Researcher: This site mixes exposed hydrocarbon with polar and charged side chains, so a binder must cover the one without stranding the others. The target is bacterial large ribosomal subunit protein uL30, and the binder is a nanobody, numbered sequentially rather than by an antibody scheme.

Target: MWYLTDKKAKAMGKIRITQIRSQINRPKNQKLTLEALGLKKNQQSVEHEETPQIKGMVNKVKHLVKVENV

Starting nanobody: EVQLVESGGGLVQPGGSLRLSCAASGFTFSKYNMSWVRQAPGKGLEWVATIFDKRNFIDYVDSVKGRFTISRDNAKKSLYLQMNSLRAEDTAVYYCAAWYFDEELRRYVHNYRGQGTLVTVSS

In silico complex, binder last:
């Protein structure tokens, strides 16, 4: 794992975020939010720790993504 | 070593204003996305605002939009939150957070958070 939690340390709260709708013709801030989450195209998935900032950003684009606990 | 030190909290009446600051060290500040998150008494952490690194993209939770302004000064390695029209529900410990998208790993790493600064909004 990256620097401080490289093993099983705080693994709880991880989420998989999958883009399920196109960002074409979406407002620029929604496109930028998806890009910041690491998503560029439909069916692409990323995994992040469920931090407050990630949750907040996901909520702004919740109509474009699916979120699963992993 | 990474440090994030928040300051500027205090007691303020509803309708008042406060300006929070976060001093950063130990990482390349200009490459990190910065956020404010807060924790009200007895509740979990809530995202407040984010300002992106190179693009200066800014976003807020709806409940503070129009009242709070996030900003950063990369030369001073500092993050700010100007809070206007404060309400009782804004009472919380406010934390500075730094996070970075690693293009090789394709995920966020380095989720740093400071010790927090208390904001109390009370009559």
């Amino acid at each position: 794992m990256w620097y401080l939690t490289d093993k099983k340390a705080k693994a709880m709260g991880k989420i998989r975020i999958t883009q399920i709708r196109s960002q074409i013709n979406r407002p620029k801030n929604q496109k930028l939010t998806l890009e910041a989450l690491g998503l560029k195209k439909n069916q692409q998935s990323v995994e992040h720790e469920e931090t407050p900032q990630i949750k907040g950003m996901v909520n702004k684009v919740k109509h474009l993504v699916k979120v699963e606990n992993v | 070593e990474v440090q994030l030190v928040e300051s500027g909290g205090g007691l303020v009446q509803p309708g008042g204003s406060l300006r929070l600051s976060c001093a950063a060290s130990g990482f390349t500040f200009s490459k990190y996305n910065m956020s404010w998150v807060r924790q009200a008494p007895g509740k979990g952490l809530e995202w407040v605002a984010t300002i992106f690194d190179k693009r200066n993209f800014i976003d807020y939770v709806d409940s503070v939009k129009g009242r709070f302004t996030i900003s950063r000064d990369n030369a001073k390695k500092s993050l700010y939150l100007q809070m206007n029209s404060l309400r009782a529900e804004d009472t919380a410990v406010y934390y500075c957070a730094a996070w970075y998208f690693d293009e090789e790993l394709r995920r966020y790493v380095h989720n740093y958070r400071g010790q927090g600064t208390l904001v109390t909004v009370s009559s």

Modeller: Every structure and outcome here is predicted, and none is measured. The nanobody starts mainly against the target's helices, touching them with CDR2, CDR3 and part of its framework.

Researcher: What does R55G/W99L do, in CDR2 and CDR3?

Modeller: It is predicted to impair binding. Glycine loses the salt bridge to target E35. Tryptophan spans target Q53, I54 and M57, whereas leucine reaches only Q53, and the pose shifts. Either change could be responsible. The start remains the current lead, the design each mutant is built on and compared with.

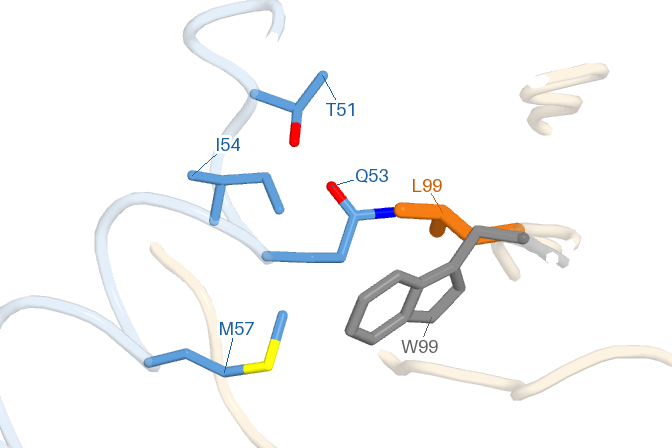
W99L beside target Q53, I54 and M57, with the old side chain gray, the new one orange and the target blue. Here and below, any dashes link polar atoms that lie close in one sampled model; the discussion ignores those that don't recur across predictions.

Researcher: And S35H/A97S, in CDR1 and CDR3?

Modeller: The pair is predicted to be deleterious. Both original residues graze target Q53, so larger ones may crowd it, but the mutant's pose is too uncertain to tell.

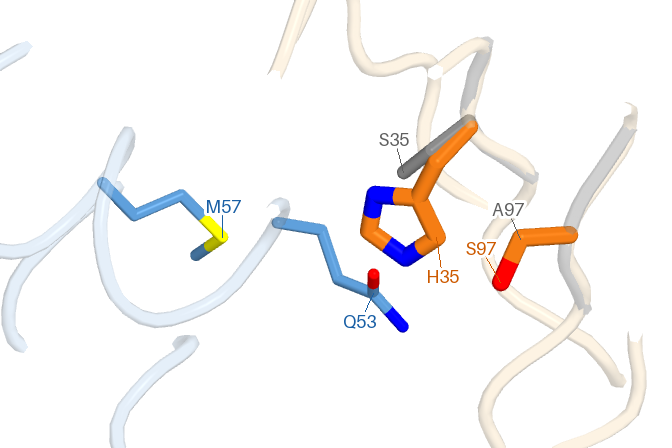
S35H/A97S laid onto the earlier pose, near target Q53 and M57.

Researcher: What about V109T/Y112L, both in CDR3?

Modeller: The modelled interface improves, and this becomes the current lead. Valine has no lasting contact, while the similarly sized threonine brings a hydroxyl and hydrogen-bonds to target E49. Leucine brushes target L4, where tyrosine had no steady partner. The new bond plausibly helps, though the changes come together and binder R55 loses its salt bridge to target E35.

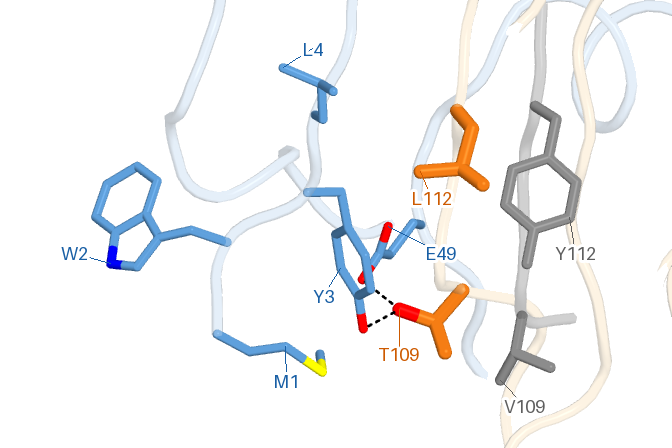
V109T/Y112L with target W2, L4 and E49.

Researcher: How does W99N/R107N fare in that loop?

Modeller: It is predicted to be strongly deleterious. N99 hydrogen-bonds to target Q53 but gives up tryptophan's packing on Q53 and I54. N107 removes a positive charge near target K14 and trades packing for hydrogen bonds to target H48 and the E47 backbone. Polar bonds, which compete with water, may not repay the lost packing.

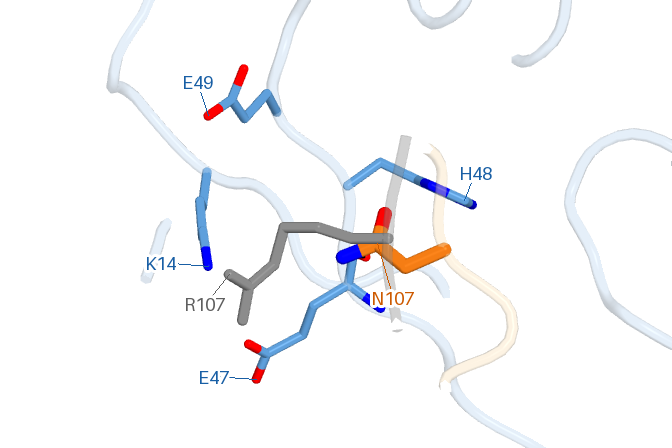
R107N among target K14, E47 and H48.

Researcher: And H110R, also in CDR3?

Modeller: The modelled interface deteriorates. Histidine skims target E49, and arginine finds no stable partner despite its complementary charge. Binder N111 switches its hydrogen bond from target Q53 to E49, but these contacts don't clearly explain the loss.

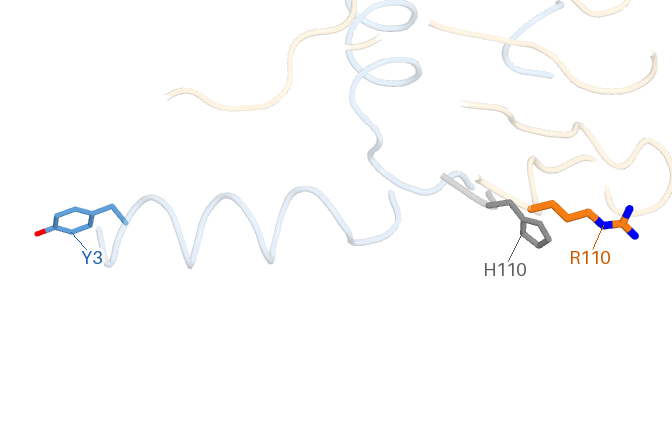
H110R near target Y3.

Researcher: What happens with T50V/T109Y, in CDR2 and CDR3?

Modeller: This mutant is predicted to impair binding. Valine loses a faint touch on target Q53, and tyrosine loses the bond to target E49. Binder W99 and Y108 also come off target I54. That fits a preference for a small hydrogen-bonding residue at 109, although T50V may contribute.

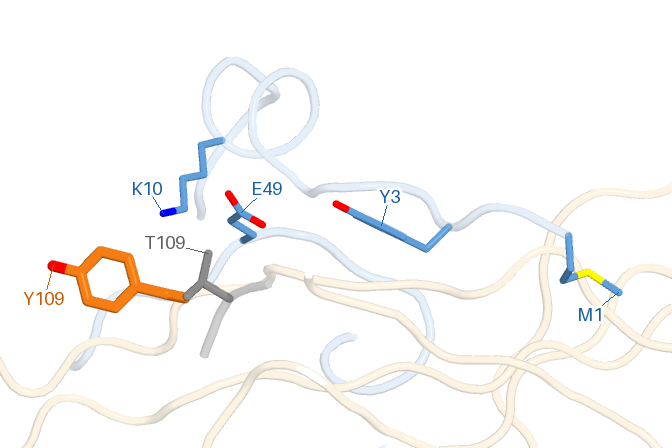
T109Y with target Y3, K10 and E49.

Researcher: What about W99M alone?

Modeller: It is predicted to be beneficial and is carried forward. Methionine keeps the packing on target Q53 but not I54. Binder V37 now meets target Q53, R106 meets target Q44 and Y108 meets target M57, although hydrogen bonds to target H48 and Q53 go. A flexible, unbranched side chain may let its neighbours settle more closely.

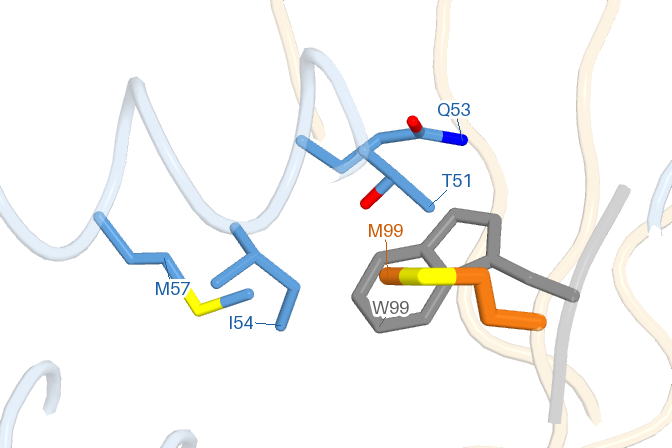
W99M beside target Q53, I54 and M57.

Researcher: And K54R, in CDR2?

Modeller: This change is predicted to improve binding, so it joins the current lead. Both residues are positive and neither holds a target contact, leaving the gain unexplained.

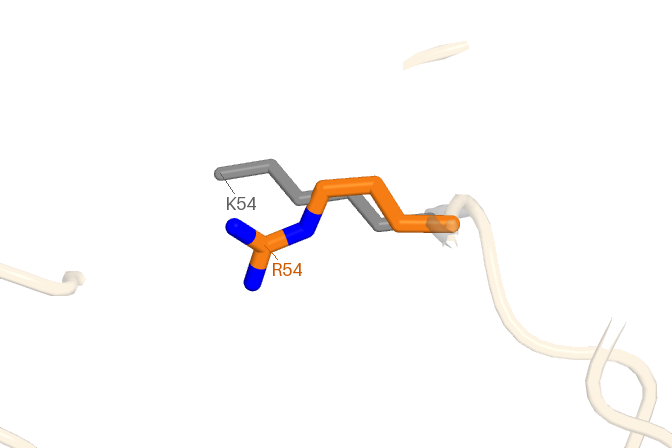
K54R, with no target residue close enough to draw.

Researcher: What if L112Y restores the starting tyrosine?

Modeller: That is predicted to be neutral, and leucine stays. L112 now rests against target W2, while tyrosine only skims W2 and L4, and binder V2 loses its W2 contact. This packing seems dispensable, which suggests that V109T supplied the earlier pair's gain.

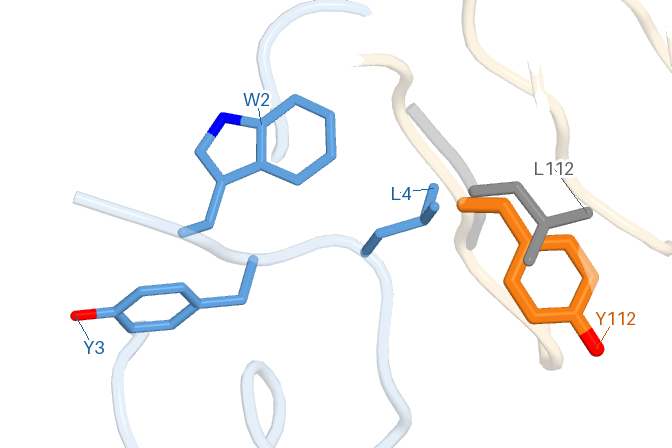
L112Y near target W2, Y3 and L4.

Researcher: How about D59W, in CDR2?

Modeller: The modelled interface deteriorates sharply. Aspartate forms a salt bridge with target K60. Tryptophan still lies against K60 and adds packing and a hydrogen bond with target T33, but carries no charge. Its bulk, the missing bridge or both could be the cost.

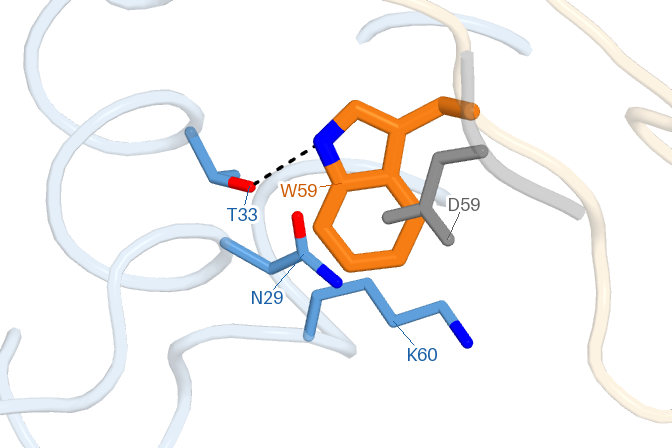
D59W with target N29, T33 and K60.

Researcher: And S35T, in CDR1?

Modeller: It is predicted to impair binding severely. The added methyl turns a light touch on target Q53 into packing, while binder V37 loses its own contact with Q53. Together with the histidine mutant, this suggests little room for anything larger than serine.

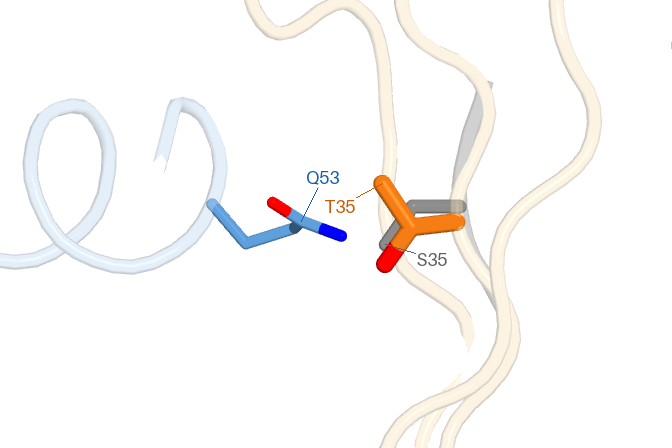
S35T beside target Q53.

Researcher: What does F52V do in CDR2?

Modeller: The prediction is strongly deleterious. The phenyl ring covers target A36 and M57, a hydrophobic patch that valine does not reach. Binder F57 picks up A36, apparently without making up for the missing ring.

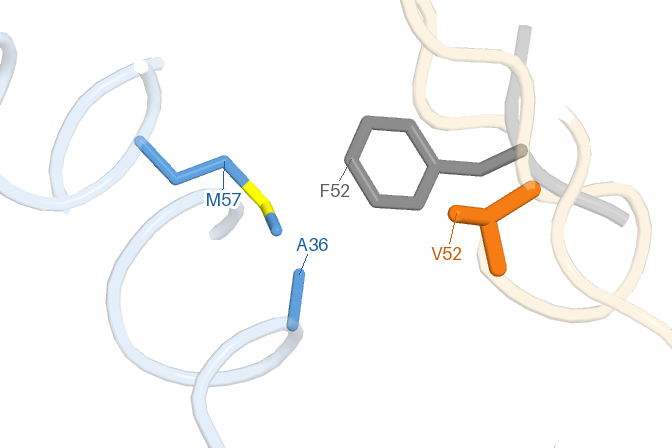
F52V facing target A36 and M57.

Researcher: And R106L, in CDR3?

Modeller: Here the modelled interface deteriorates greatly. Arginine hydrogen-bonds to the backbone of target G38 and lies along target Q44. Leucine's side chain cannot donate that bond and only grazes the nearby strand, so reach and polarity probably both count.

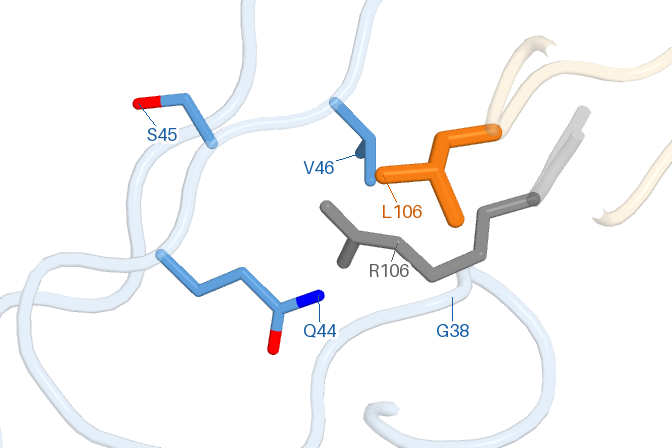
R106L near target G38, Q44 and V46.

Researcher: What about Y108R, further along the loop?

Modeller: It is predicted to be highly deleterious. Tyrosine nestles among target A36, H48, I54 and M57 and hydrogen-bonds to the A36 backbone. A charge probably suits that largely nonpolar setting poorly, but the mutant cannot be placed reliably, so its contacts are unknown.

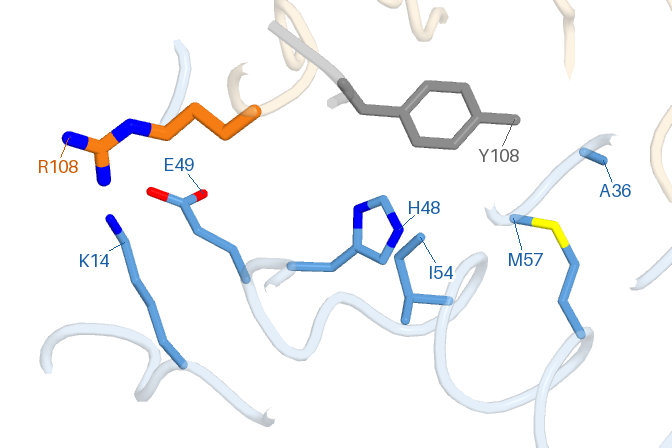
Y108R laid onto the earlier pose, among target A36, H48, I54 and M57.

Researcher: Back in CDR2, how does D59F fare?

Modeller: Binding is predicted to be greatly impaired. Phenylalanine leaves target K60 to sit against target T33 and M57, and binder R106 loses target Q44 and lies near the like-charged target K40. As with tryptophan, aromatic packing seems a poor exchange for aspartate.

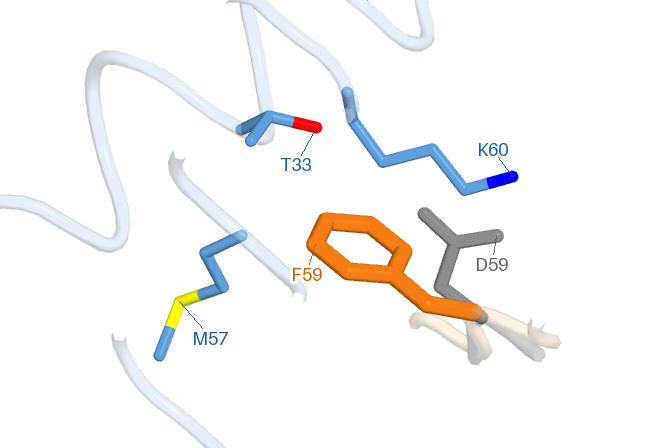
D59F with target T33, M57 and K60.

Researcher: And R55G/M99L on the current lead?

Modeller: The modelled interface deteriorates markedly. In this lead, R55 lies against target L32 and E35 and again forms the E35 salt bridge, all of which glycine loses. Leucine touches target Q53 as methionine does, while binder F52 loses target M57. The contacts point toward R55G, but neither change is isolated.

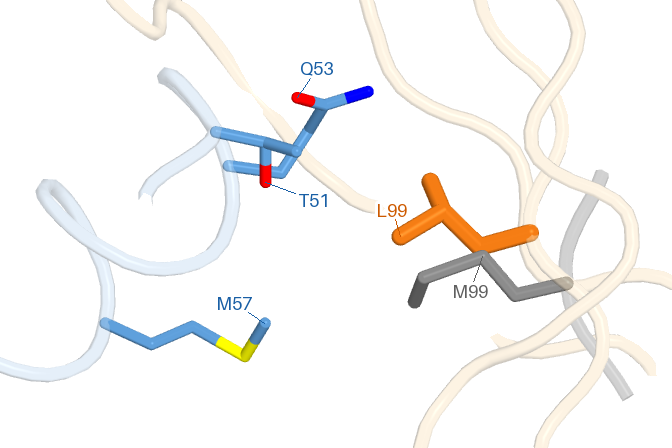
M99L beside target T51, Q53 and M57.

Researcher: What comes of D59S/R107K, in CDR2 and CDR3?

Modeller: The pair is predicted to be neutral and is not kept. Serine gives up the salt bridge and only brushes target K60. Lysine sits near the positive target K14, where arginine grazed target E47 and H48. Unless the changes offset each other, the bridge is expendable, and bulk better explains the aromatic results at 59.

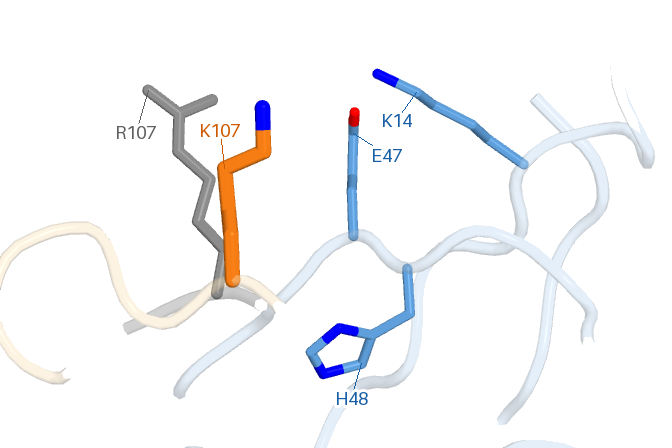
R107K near target K14, E47 and H48.

Researcher: And F52I/R55K, both in CDR2?

Modeller: Together they are predicted to be deleterious. Isoleucine keeps target A36 but misses M57. Lysine touches target E35 without the salt bridge and loses target L32. Each change preserves chemical class, so shape and reach probably matter at one or both positions.

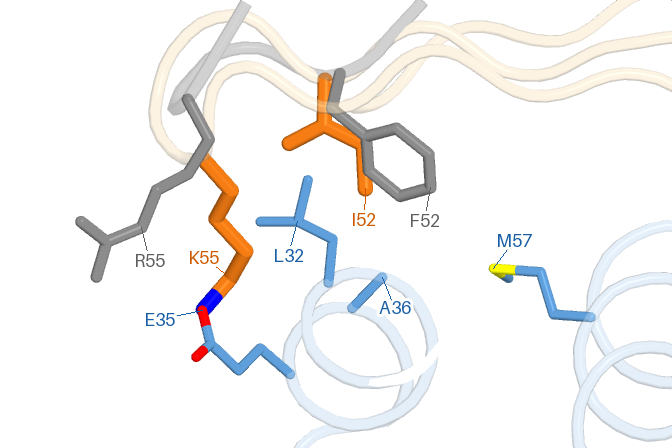
F52I/R55K with target L32, E35, A36 and M57.

Researcher: What about F52Y/F57Y, in the same loop?

Modeller: This mutant is predicted to impair binding substantially. Y52 still covers target A36 and M57. Y57 stays against target N29 and L32, exchanging packing on target T33 for hydrogen bonds to T33 and the N29 backbone. The contacts don't explain so large a loss, though stripping water from either hydroxyl could be costly.

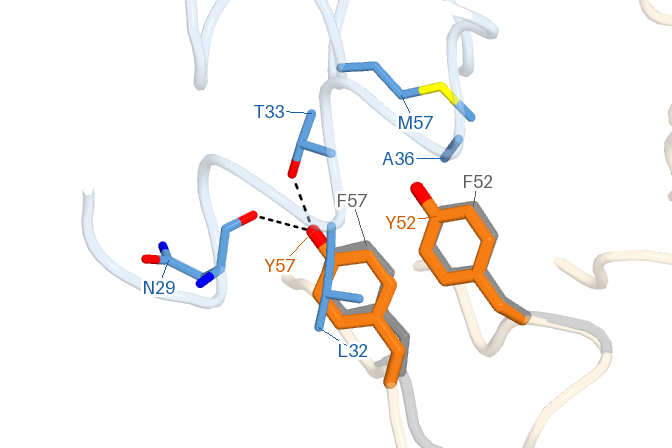
F52Y/F57Y against target N29, L32, T33, A36 and M57.

Researcher: Which design ranks best overall?

Modeller: The one carrying K54R/W99M/V109T/Y112L. Its modelled interface is confident and greatly improved over the start.

Its sequence: EVQLVESGGGLVQPGGSLRLSCAASGFTFSKYNMSWVRQAPGKGLEWVATIFDRRNFIDYVDSVKGRFTISRDNAKKSLYLQMNSLRAEDTAVYYCAAMYFDEELRRYTHNLRGQGTLVTVSS

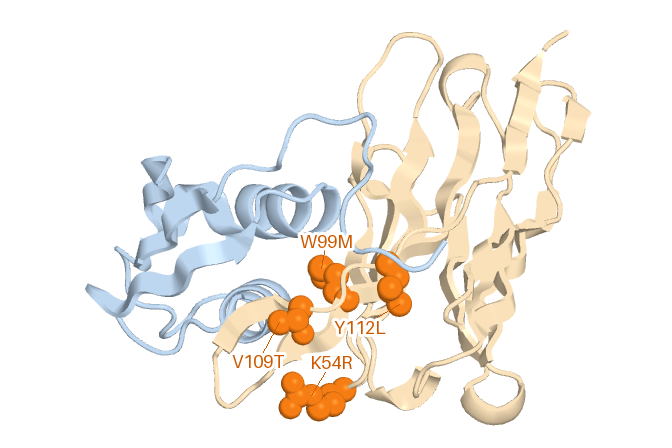
The whole final complex, with the target pale blue, the binder pale orange and side chains that differ from the start as orange spheres.

Researcher: So what does this target want from a binder?

Modeller: The predictions favor aromatic cover of target A36 and M57 by binder F52 and Y108, with F57 alongside on target L32. They favor methionine at binder 99 against target Q53, and polar partners around that core: R106 for the target G38 backbone, probably R55 for target E35, and probably threonine at 109 near target E49. Framework V37, L45 and W47 cover the target helix around P52 and Q53, and binder D62 pairs with target K60, though no mutant tests those positions.

The predictions disfavor enlarging binder S35, putting aromatic bulk at 59, shortening F52 or placing arginine at 108. They also argue against adding hydroxyls to both CDR2 rings or trading CDR3 packing for asparagines, since new hydrogen bonds alone do not ensure better predicted binding.